# Shaping an antibody Fv against Cystatin-B

Target, Cystatin-B from Actinopteri: MAKVLSGGFTETMPATPEIRKICNEVKSQAEQKTNKKYVEFLALKYRSQVVAGTNYLIKVHAGGTSYLHLLVWRKLPFEGGNAVLTRVQEHHHKDDPLLPF

Starting heavy chain (HC) and light chain (LC), each numbered sequentially: VH: EVQLVQSGAEVKKPGASVKVSCKASGYNFKGFAIHWVRQAPGQGLEWIGGIIPLYDKTFYRRKFQGRVTMTADTSTSTVYMELSSLRSEDTAVYYCARASARSQSAFAYWGQGTLVTVSS VL: DVQVTQSPSSLSASVGDRVTITCRSSQSVQEYYGTYYLSWYLHKPGKAPQLLIYEASNRESGVPDRFSGSGSGTDFTLTISSLQPEDFATYYCQQMGKGTVTFGQGTKVEIK

A model of the two together, with the target as the first chain:
Amino acid sequence: MAKVLSGGFTETMPATPEIRKICNEVKSQAEQKTNKKYVEFLALKYRSQVVAGTNYLIKVHAGGTSYLHLLVWRKLPFEGGNAVLTRVQEHHHKDDPLLPF
Amino acid sequence: EVQLVQSGAEVKKPGASVKVSCKASGYNFKGFAIHWVRQAPGQGLEWIGGIIPLYDKTFYRRKFQGRVTMTADTSTSTVYMELSSLRSEDTAVYYCARASARSQSAFAYWGQGTLVTVSS
Amino acid sequence: DVQVTQSPSSLSASVGDRVTITCRSSQSVQEYYGTYYLSWYLHKPGKAPQLLIYEASNRESGVPDRFSGSGSGTDFTLTISSLQPEDFATYYCQQMGKGTVTFGQGTKVEIK
């Protein structure tokens, strides 16, 4: 399992099926924030941070040369565990590092 | 390493209150909920409630609503559980517990337990 | 309220036996994309509970592979493939729902 530093984000890891499901859950929220529709919206990599729930930084391929970084907060399981898109950074390049924002 | 250290055993009379502390160390205190679970003699584990220190938000099992108060002191990384109007059936070992970082639905870390005895 | 019932309440077994404990919830356990929020614990007198299985089927770090969990929906099972002397204890399942946590009543595993 990935190393998890207390209070910090993990190292960058390949997207898992769970991360891809979280990504799909917030797709419409991303479309609202960027005022765009995405045909492709594929999570590639992520970092996570435990913060009364979990923050995820997710690199998403949105077709062509379009890459996004998402900040997603997933609530605690006993709060229902739903995902909320907090922020979006557009116009990233494929190999840009996932930096907290 | 994650540690949860609880206050010592208490002896109380019916009708009194008890306040048990749970001091956390080895992790980002605000980043996890702390739950309280008890076990009465000869009985199973029973969840009492939990607190999210980041928001100072509490959840109580309905059975304890009105008798339990949970608080968090972020300056000392300590949570408290106060149970009032004590009855003999409240005699139990009280545990604080924190979820696993891998799964926040499962309690991976537990305090050593605090025996509360309620007797006349 | 979600009720969680374990079967059996107690059992007697010998070292080397295969032991199966069931946990039934009165309503479907909360899940997230097929991952059920159900856990199993071992508890010995004078010690804090020890997490064995999380999310129905995942072993916690350091838990021997003779312990396994399975199930979905309302029905879950803990299996000990070959009982060892240190496994005589009381076992609890636990579900986490929205705003609630429920433990089963426990299953005491005793030496025959």
């Amino acid at each position: 399992m990935a190393k998890v530093l207390s209070g910090g984000f993990t190292e960058t890891m390949p997207a898992t099926p769970e991360i891809r499901k979280i990504c799909n859950e917030v797709k419409s929220q991303a479309e609202q924030k960027t005022n765009k529709k995405y045909v492709e919206f594929l999570a590639l990599k992520y970092r996570s941070q435990v913060v009364a729930g979990t923050n995820y930084l997710i690199k998403v391929h949105a077709g062509g040369t379009s890459y996004l970084h998402l900040l997603v907060w997933r609530k605690l399981p006993f709060e229902g565990g739903n995902a909320v898109l907090t922020r979006v950074q557009e116009h990233h390049h494929k190999d840009d590092p996932l930096l907290p924002f | 390493e994650v540690q949860l250290v609880q206050s010592g055993a208490e002896v109380k009379k019916p009708g009194a209150s008890v306040k048990v502390s749970c001091k956390a160390s080895g992790y980002n205190f605000k980043g996890f909920a702390i739950h309280w679970v008890r076990q009465a003699p000869g009985q199973g584990l029973e969840w009492i409630g939990g607190i999210i220190p980041l928001y100072d938000k509490t959840f109580y099992r309905r059975k304890f609503q009105g008798r339990v108060t949970m608080t968090a002191d972020t300056s000392t990384s300590t949570v408290y559980m106060e149970l009032s109007s004590l009855r003999s059936e409240d005699t139990a070992v009280y545990y604080c517990a924190r979820a696993s970082a891998r799964s926040q639905s499962a309690f991976a870390y537990w305090g050593q337990g605090t025996l509360v005895t309620v007797s006349s | 309220d979600v009720q969680v019932t374990q079967s059996p309440s107690s059992l007697s077994a010998s070292v080397g036996d295969r032991v199966t404990i069931t946990c039934r919830s009165s309503q479907s356990v909360q899940e997230y994309y097929g991952t059920y929020y159900l856990s199993w614990y071992l508890h010995k007198p004078g010690k804090a509970p020890q997490l064995l299985i999380y999310e129905a089927s995942n072993r916690e770090s350091g838990v021997p592979d003779r312990f396994s969990g399975s199930g979905s929906g309302t029905d879950f099972t803990l299996t000990i493939s070959s009982l060892q002397p240190e496994d005589f204890a009381t076992y609890y399942c636990q579900q986490m729902g929205k705003g609630t946590v429920t433990f089963g009543q426990g299953t005491k595993v005793e030496i025959k």

All structures and outcomes here were predicted by a model and, though plausible, remain untested by experiment.

## The light chain at target P77 and F78

The first variant, LC M96Y, was predicted to destabilize the complex severely. In CDR-L3, the methionine had rested against target P77 and F78. With tyrosine the antibody could not be placed reliably, perhaps because a rigid ring did not fit where a flexible chain had. The starting sequence remained the working design.

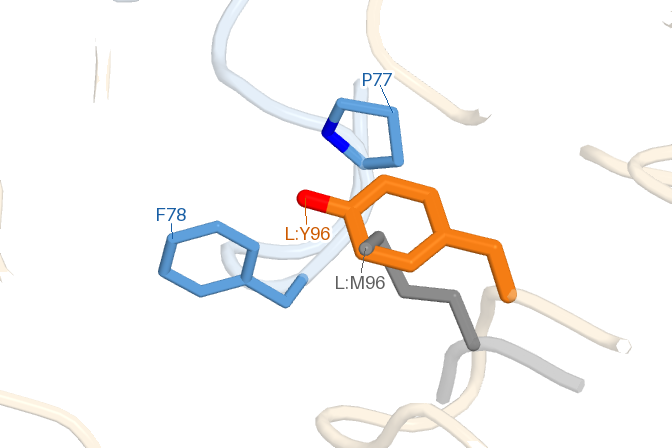
LC M96Y beside target P77 and F78, with the old side chain gray, the new one orange and target residues blue. These views use one predicted model apiece and draw its polar contacts as dashes; the text goes by what most predictions agree on, which may be fewer bonds.

HC N28Q with LC Q30T ranked about level and was not kept. HC N28 had only grazed target G7, while LC Q30 had hydrogen-bonded to the backbone of target P77. Neither replacement held a steady contact, suggesting that both interactions were dispensable.

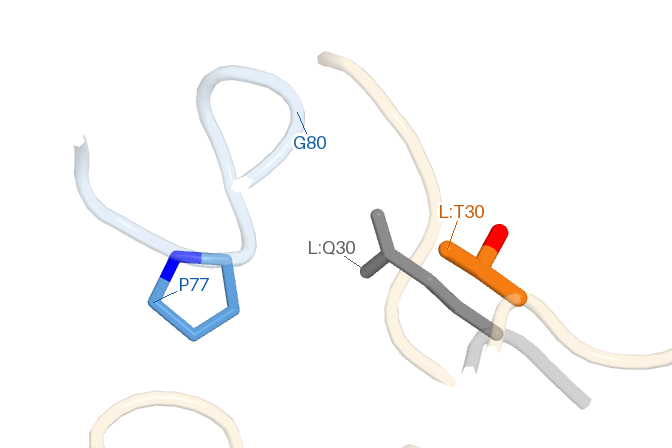
LC Q30T near target P77 and G80.

## CDR-H3 and target G53

HC Q104E underperformed in silico. Glutamate still lay against target L76 and P77, but lost glutamine's packing and backbone hydrogen bond at target G53, and HC S105 left target P77. Glutamine's amide can donate a hydrogen bond whereas a carboxylate cannot, which may explain the cost.

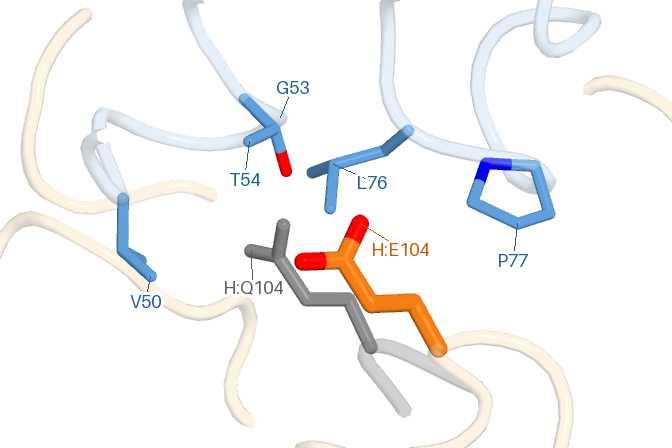
HC Q104E among target G53, L76 and P77.

Combining HC F32I and HC Q104V was expected to give a weaker binder. The phenylalanine had covered target V50, and the glutamine had reached target G53, L76 and P77. No dependable binding arrangement emerged, so the loss could not be traced to either shorter, branched side chain.

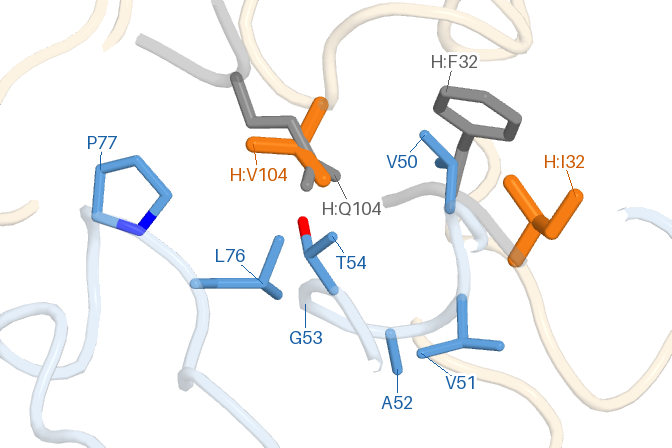
HC Q104V and HC F32I around target V50, G53 and L76.

## CDR-L1 at the target helix, and CDR-H1

LC Y33W left the ranking essentially unchanged and was set aside. Tryptophan stayed against target K21 but gave up tyrosine's hydrogen bond to target E25. LC Y32 gained packing on that glutamate, possibly compensating, while HC Q104 lost packing on target G53.

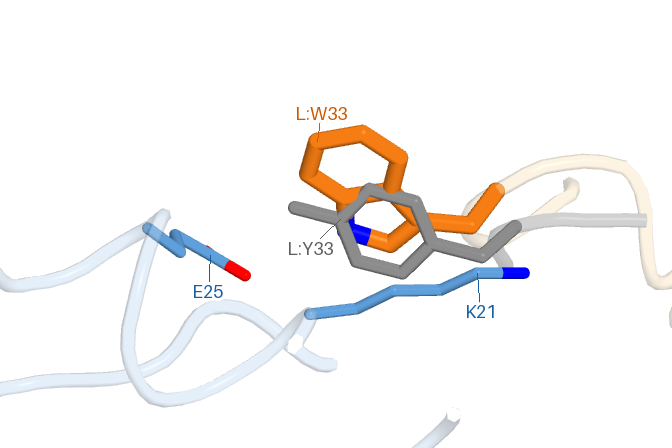
LC Y33W beside target K21 and E25.

A variant with HC F32V, HC H35I and LC Y33Q performed comparably in silico and was not adopted. The HC positions lost their contacts with target V50 and F78, respectively, and HC G31 lost its backbone hydrogen bond to target A52. LC Q33 retained target K21 and bonded to the backbone of target E18 instead of to E25. The contacts did not clearly explain why these losses were tolerated.

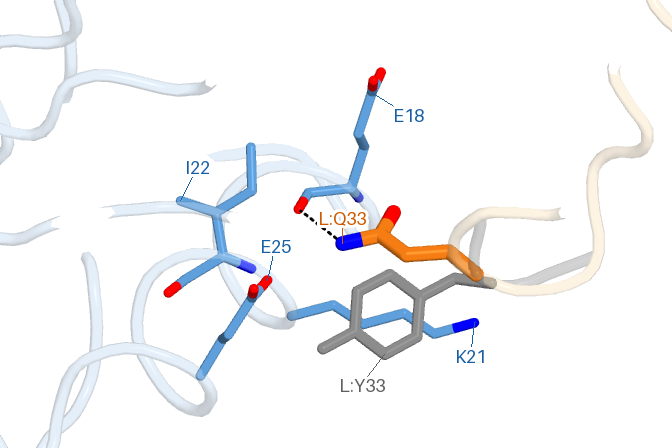
LC Y33Q alongside target E18, K21 and E25.

HC G31N was predicted to stabilize the complex and entered the working design. Asparagine preserved the backbone hydrogen bond with target A52 and added packing against target V51. Supplying a side chain where glycine had none probably improved the local fit.

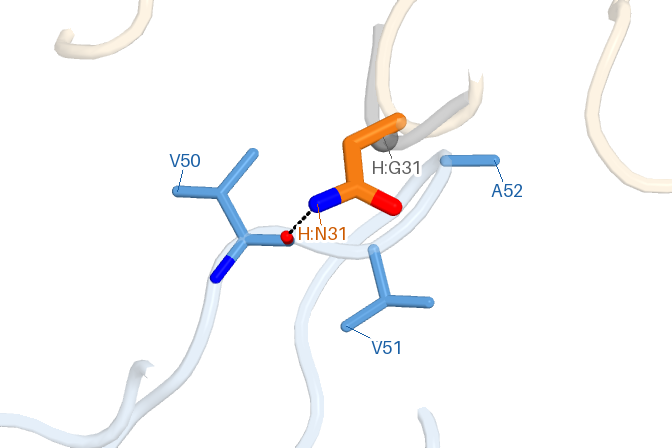
HC G31N next to target V50, V51 and A52.

## Between the target's V50 loop and its helix

Together, HC Q104P, LC Y33F and LC T100G outperformed the working design in silico, and all were carried forward. Proline packed against target V50 and G53, giving up glutamine's hydrogen bond and its contacts with target L76 and P77. Phenylalanine lost the bond to target E25 but spread across target P17, E18 and K21. LC position 100 only brushed target F78 before and after.

Among neighboring adjustments, HC F32 gained target V51 and HC I52 moved from target L76 to A52. A closer nonpolar fit around that loop may have helped, although no mutation could be credited individually.

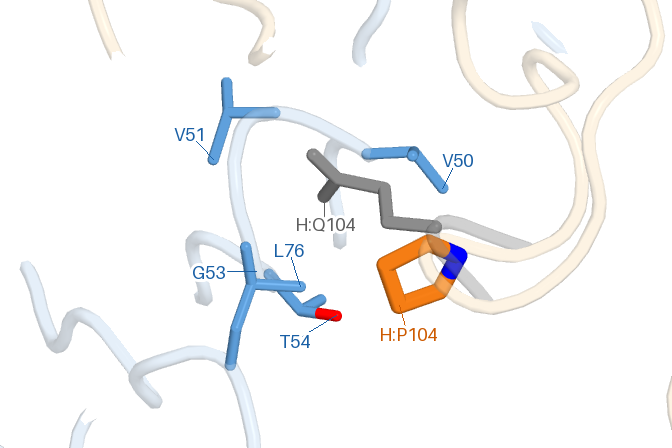
HC Q104P near target V50 and G53, with the old binder laid onto the new pose.

HC P104Y ranked far worse. Tyrosine reached target G53, L76 and P77 but abandoned V50, and framework residue HC W47 lost target F78. The large ring may have disturbed the antibody's seating, or the loop may have needed proline's rigidity.

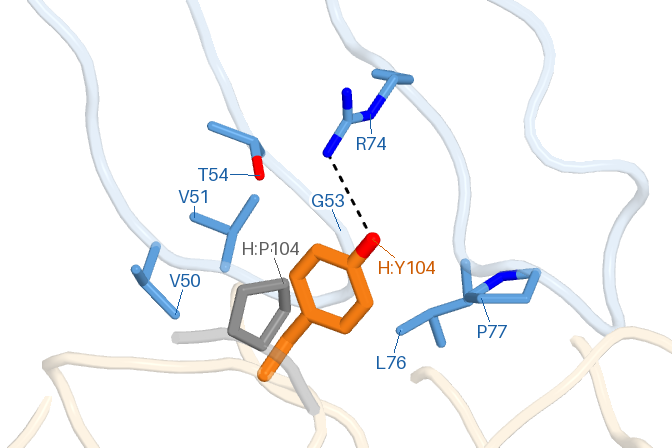
HC P104Y among target V50, G53, L76 and P77.

The combination of HC A33F, HC F59V and LC F33E was inferior by the score. HC F33 pressed against target A52, L76, F78 and E79, where alanine had made little contact, and HC V59 retained target F78. LC E33 exchanged target P17 and K21 for packing and a hydrogen bond at target Y56. Meanwhile, HC N31 lost target V51 and HC W47 lost target F78. Either the added bulk or the new charge could have unsettled the fit.

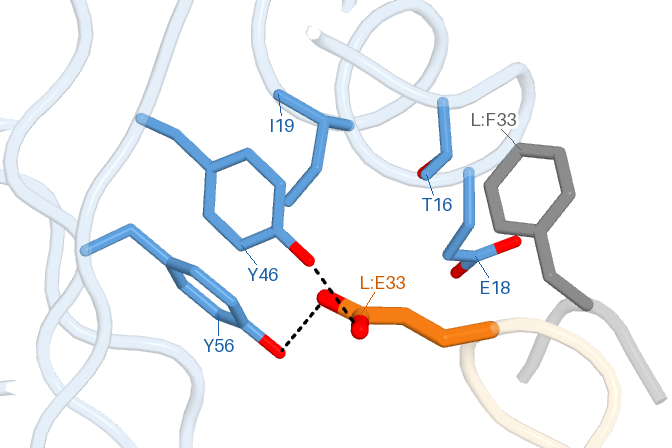
LC F33E near target E18 and Y56, with the old binder laid onto the new pose.

A much weaker binder was expected from HC N31H, HC P104T and LC G97I. The original residues had engaged target V50 through G53 and, through LC G97, the backbone of target F78. The new arrangement was too uncertain to interpret, though isoleucine might have obstructed the close backbone approach that glycine allowed.

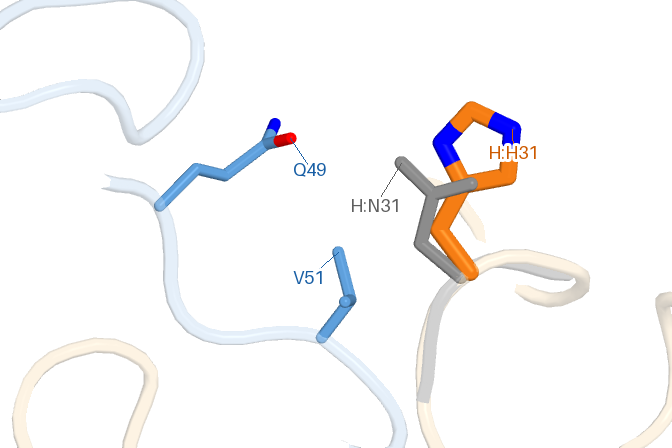
HC N31H near target Q49 and V51, with the variant laid onto the earlier design's pose.

HC N31G, HC P104K and LC F33Y underperformed by a wide margin in silico. Glycine surrendered target V51, and tyrosine held only target K21. Lysine bonded to the backbone of target G53 and lay along L76 and P77, but left V50. The antibody shifted, separating HC W47 from target F78. The added hydrogen bonds apparently could not offset the altered packing.

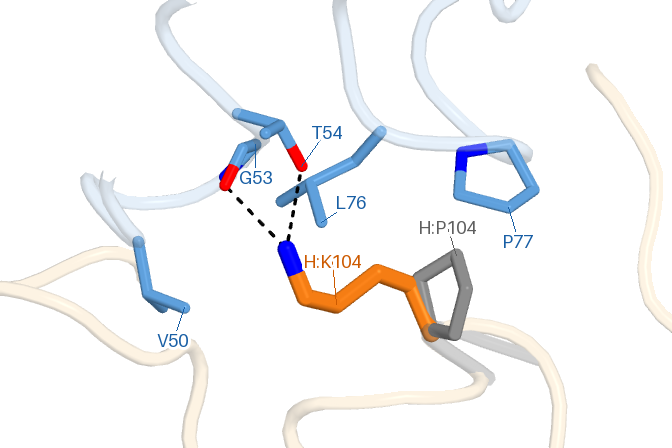
HC P104K near target G53, L76 and P77, with the old binder laid onto the new pose.

## Around target R74 and the neighboring loops

LC Y32T made little difference to predicted stability and was not retained. Tyrosine had leaned on target R74, whereas threonine merely skimmed target K21. Several other contacts faded, but LC E31 gained target P77 and LC F33 gained target I22 and E25, which may have balanced the losses.

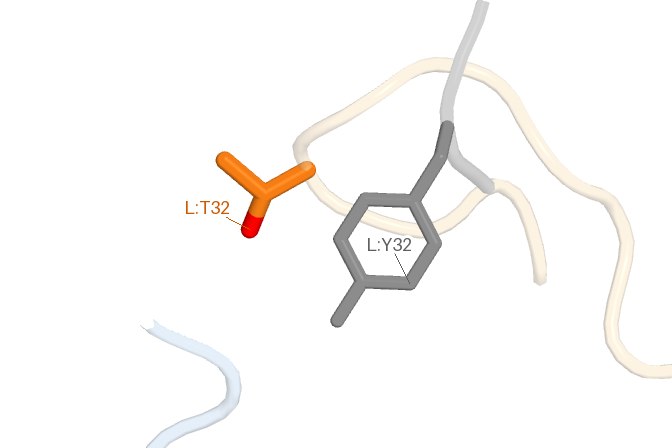
LC Y32T, with the old binder laid onto the new pose and no target residue close enough to draw.

HC R102H with LC E31D was superior by the score, and the pair joined the working design. Histidine, like arginine, made only glancing contact, here with target M1, V4 and V50. Aspartate formed a salt bridge with target R74, where the longer glutamate had found no lasting partner. LC Y32 moved from target R74 to K21, LC F33 gained target I22 and E25, and HC N31 lost target V51. The salt bridge was a plausible contributor, but neither mutation was tested alone.

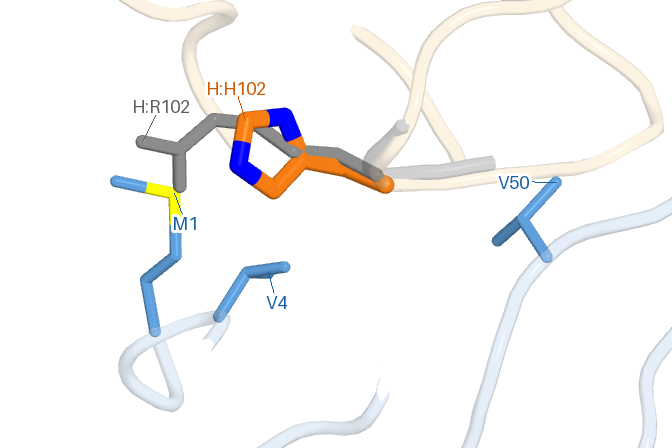
HC R102H near target M1, V4 and V50.

HC N31L, HC P104G and LC Y32N were jointly predicted to destabilize the complex. Leucine restored packing on target V51, but glycine lost proline's fit against target V50 and G53. Asparagine lost tyrosine's hydrogen bond and most of its contact with target K21, and HC W47 again left target F78. These losses probably outweighed the recovered contact.

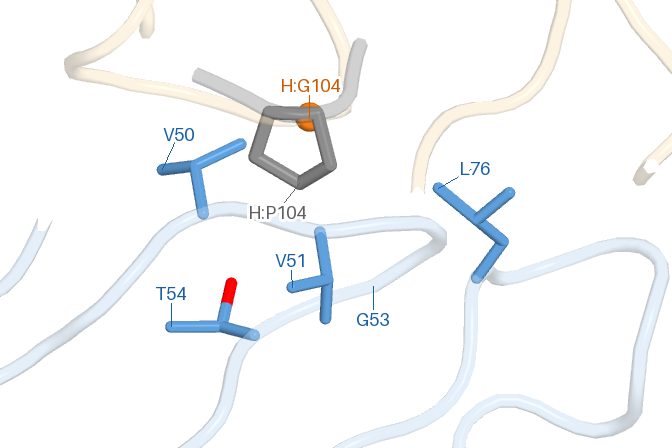
HC P104G beside target V50, G53 and L76.

Pairing HC N31I with LC G100T ranked much worse. Isoleucine kept the backbone bond to target A52 and added V51, while threonine, like glycine, scarcely reached target F78. Nearby, HC I52 traded target E79 for L76, HC Y55 bonded to target E79, and LC V101 met target F78. These contacts did not account for so large a drop.

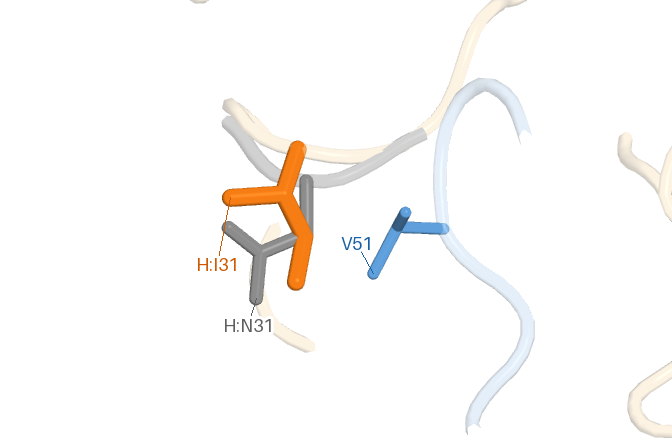
HC N31I beside target V51.

## The whole interface

The best design carried HC G31N, R102H and Q104P with LC E31D, Y33F and T100G. It ranked far better than the start, and its interface was modelled with confidence.

Its sequence was: VH: EVQLVQSGAEVKKPGASVKVSCKASGYNFKNFAIHWVRQAPGQGLEWIGGIIPLYDKTFYRRKFQGRVTMTADTSTSTVYMELSSLRSEDTAVYYCARASAHSPSAFAYWGQGTLVTVSS VL: DVQVTQSPSSLSASVGDRVTITCRSSQSVQDYFGTYYLSWYLHKPGKAPQLLIYEASNRESGVPDRFSGSGSGTDFTLTISSLQPEDFATYYCQQMGKGGVTFGQGTKVEIK

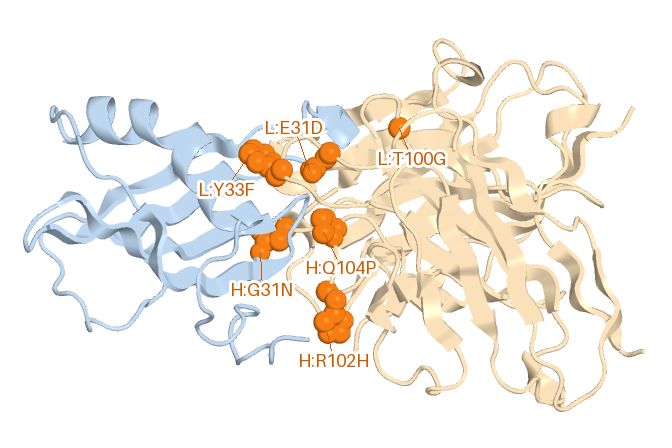
The whole final complex, with the target pale blue, the binder pale orange and side chains that differ from the start as orange spheres.

The predictions favored enclosing target P77 and F78 with flexible LC M96 and the rings of LC Y37 and HC H35, W47 and F59, alongside a backbone hydrogen bond from LC G97. At the target's V50 loop, they preferred compact, rigid proline at HC 104 and asparagine at HC 31, the only mutation to help when made alone. Near the target helix and R74, they favored a nonpolar ring at LC 33 and a short acidic side chain at LC 31, while LC 30 and 32 tolerated threonine.

The clearest choices to avoid were tyrosine at LC 96 and tyrosine or glutamate at HC 104. Combined mutations also cautioned, less directly, against branched hydrophobic residues at HC 31 and against replacing the glycines at LC 97 and 100. Overall, the predictions favored a close fit to both target loops over added bulk or extra hydrogen bonds.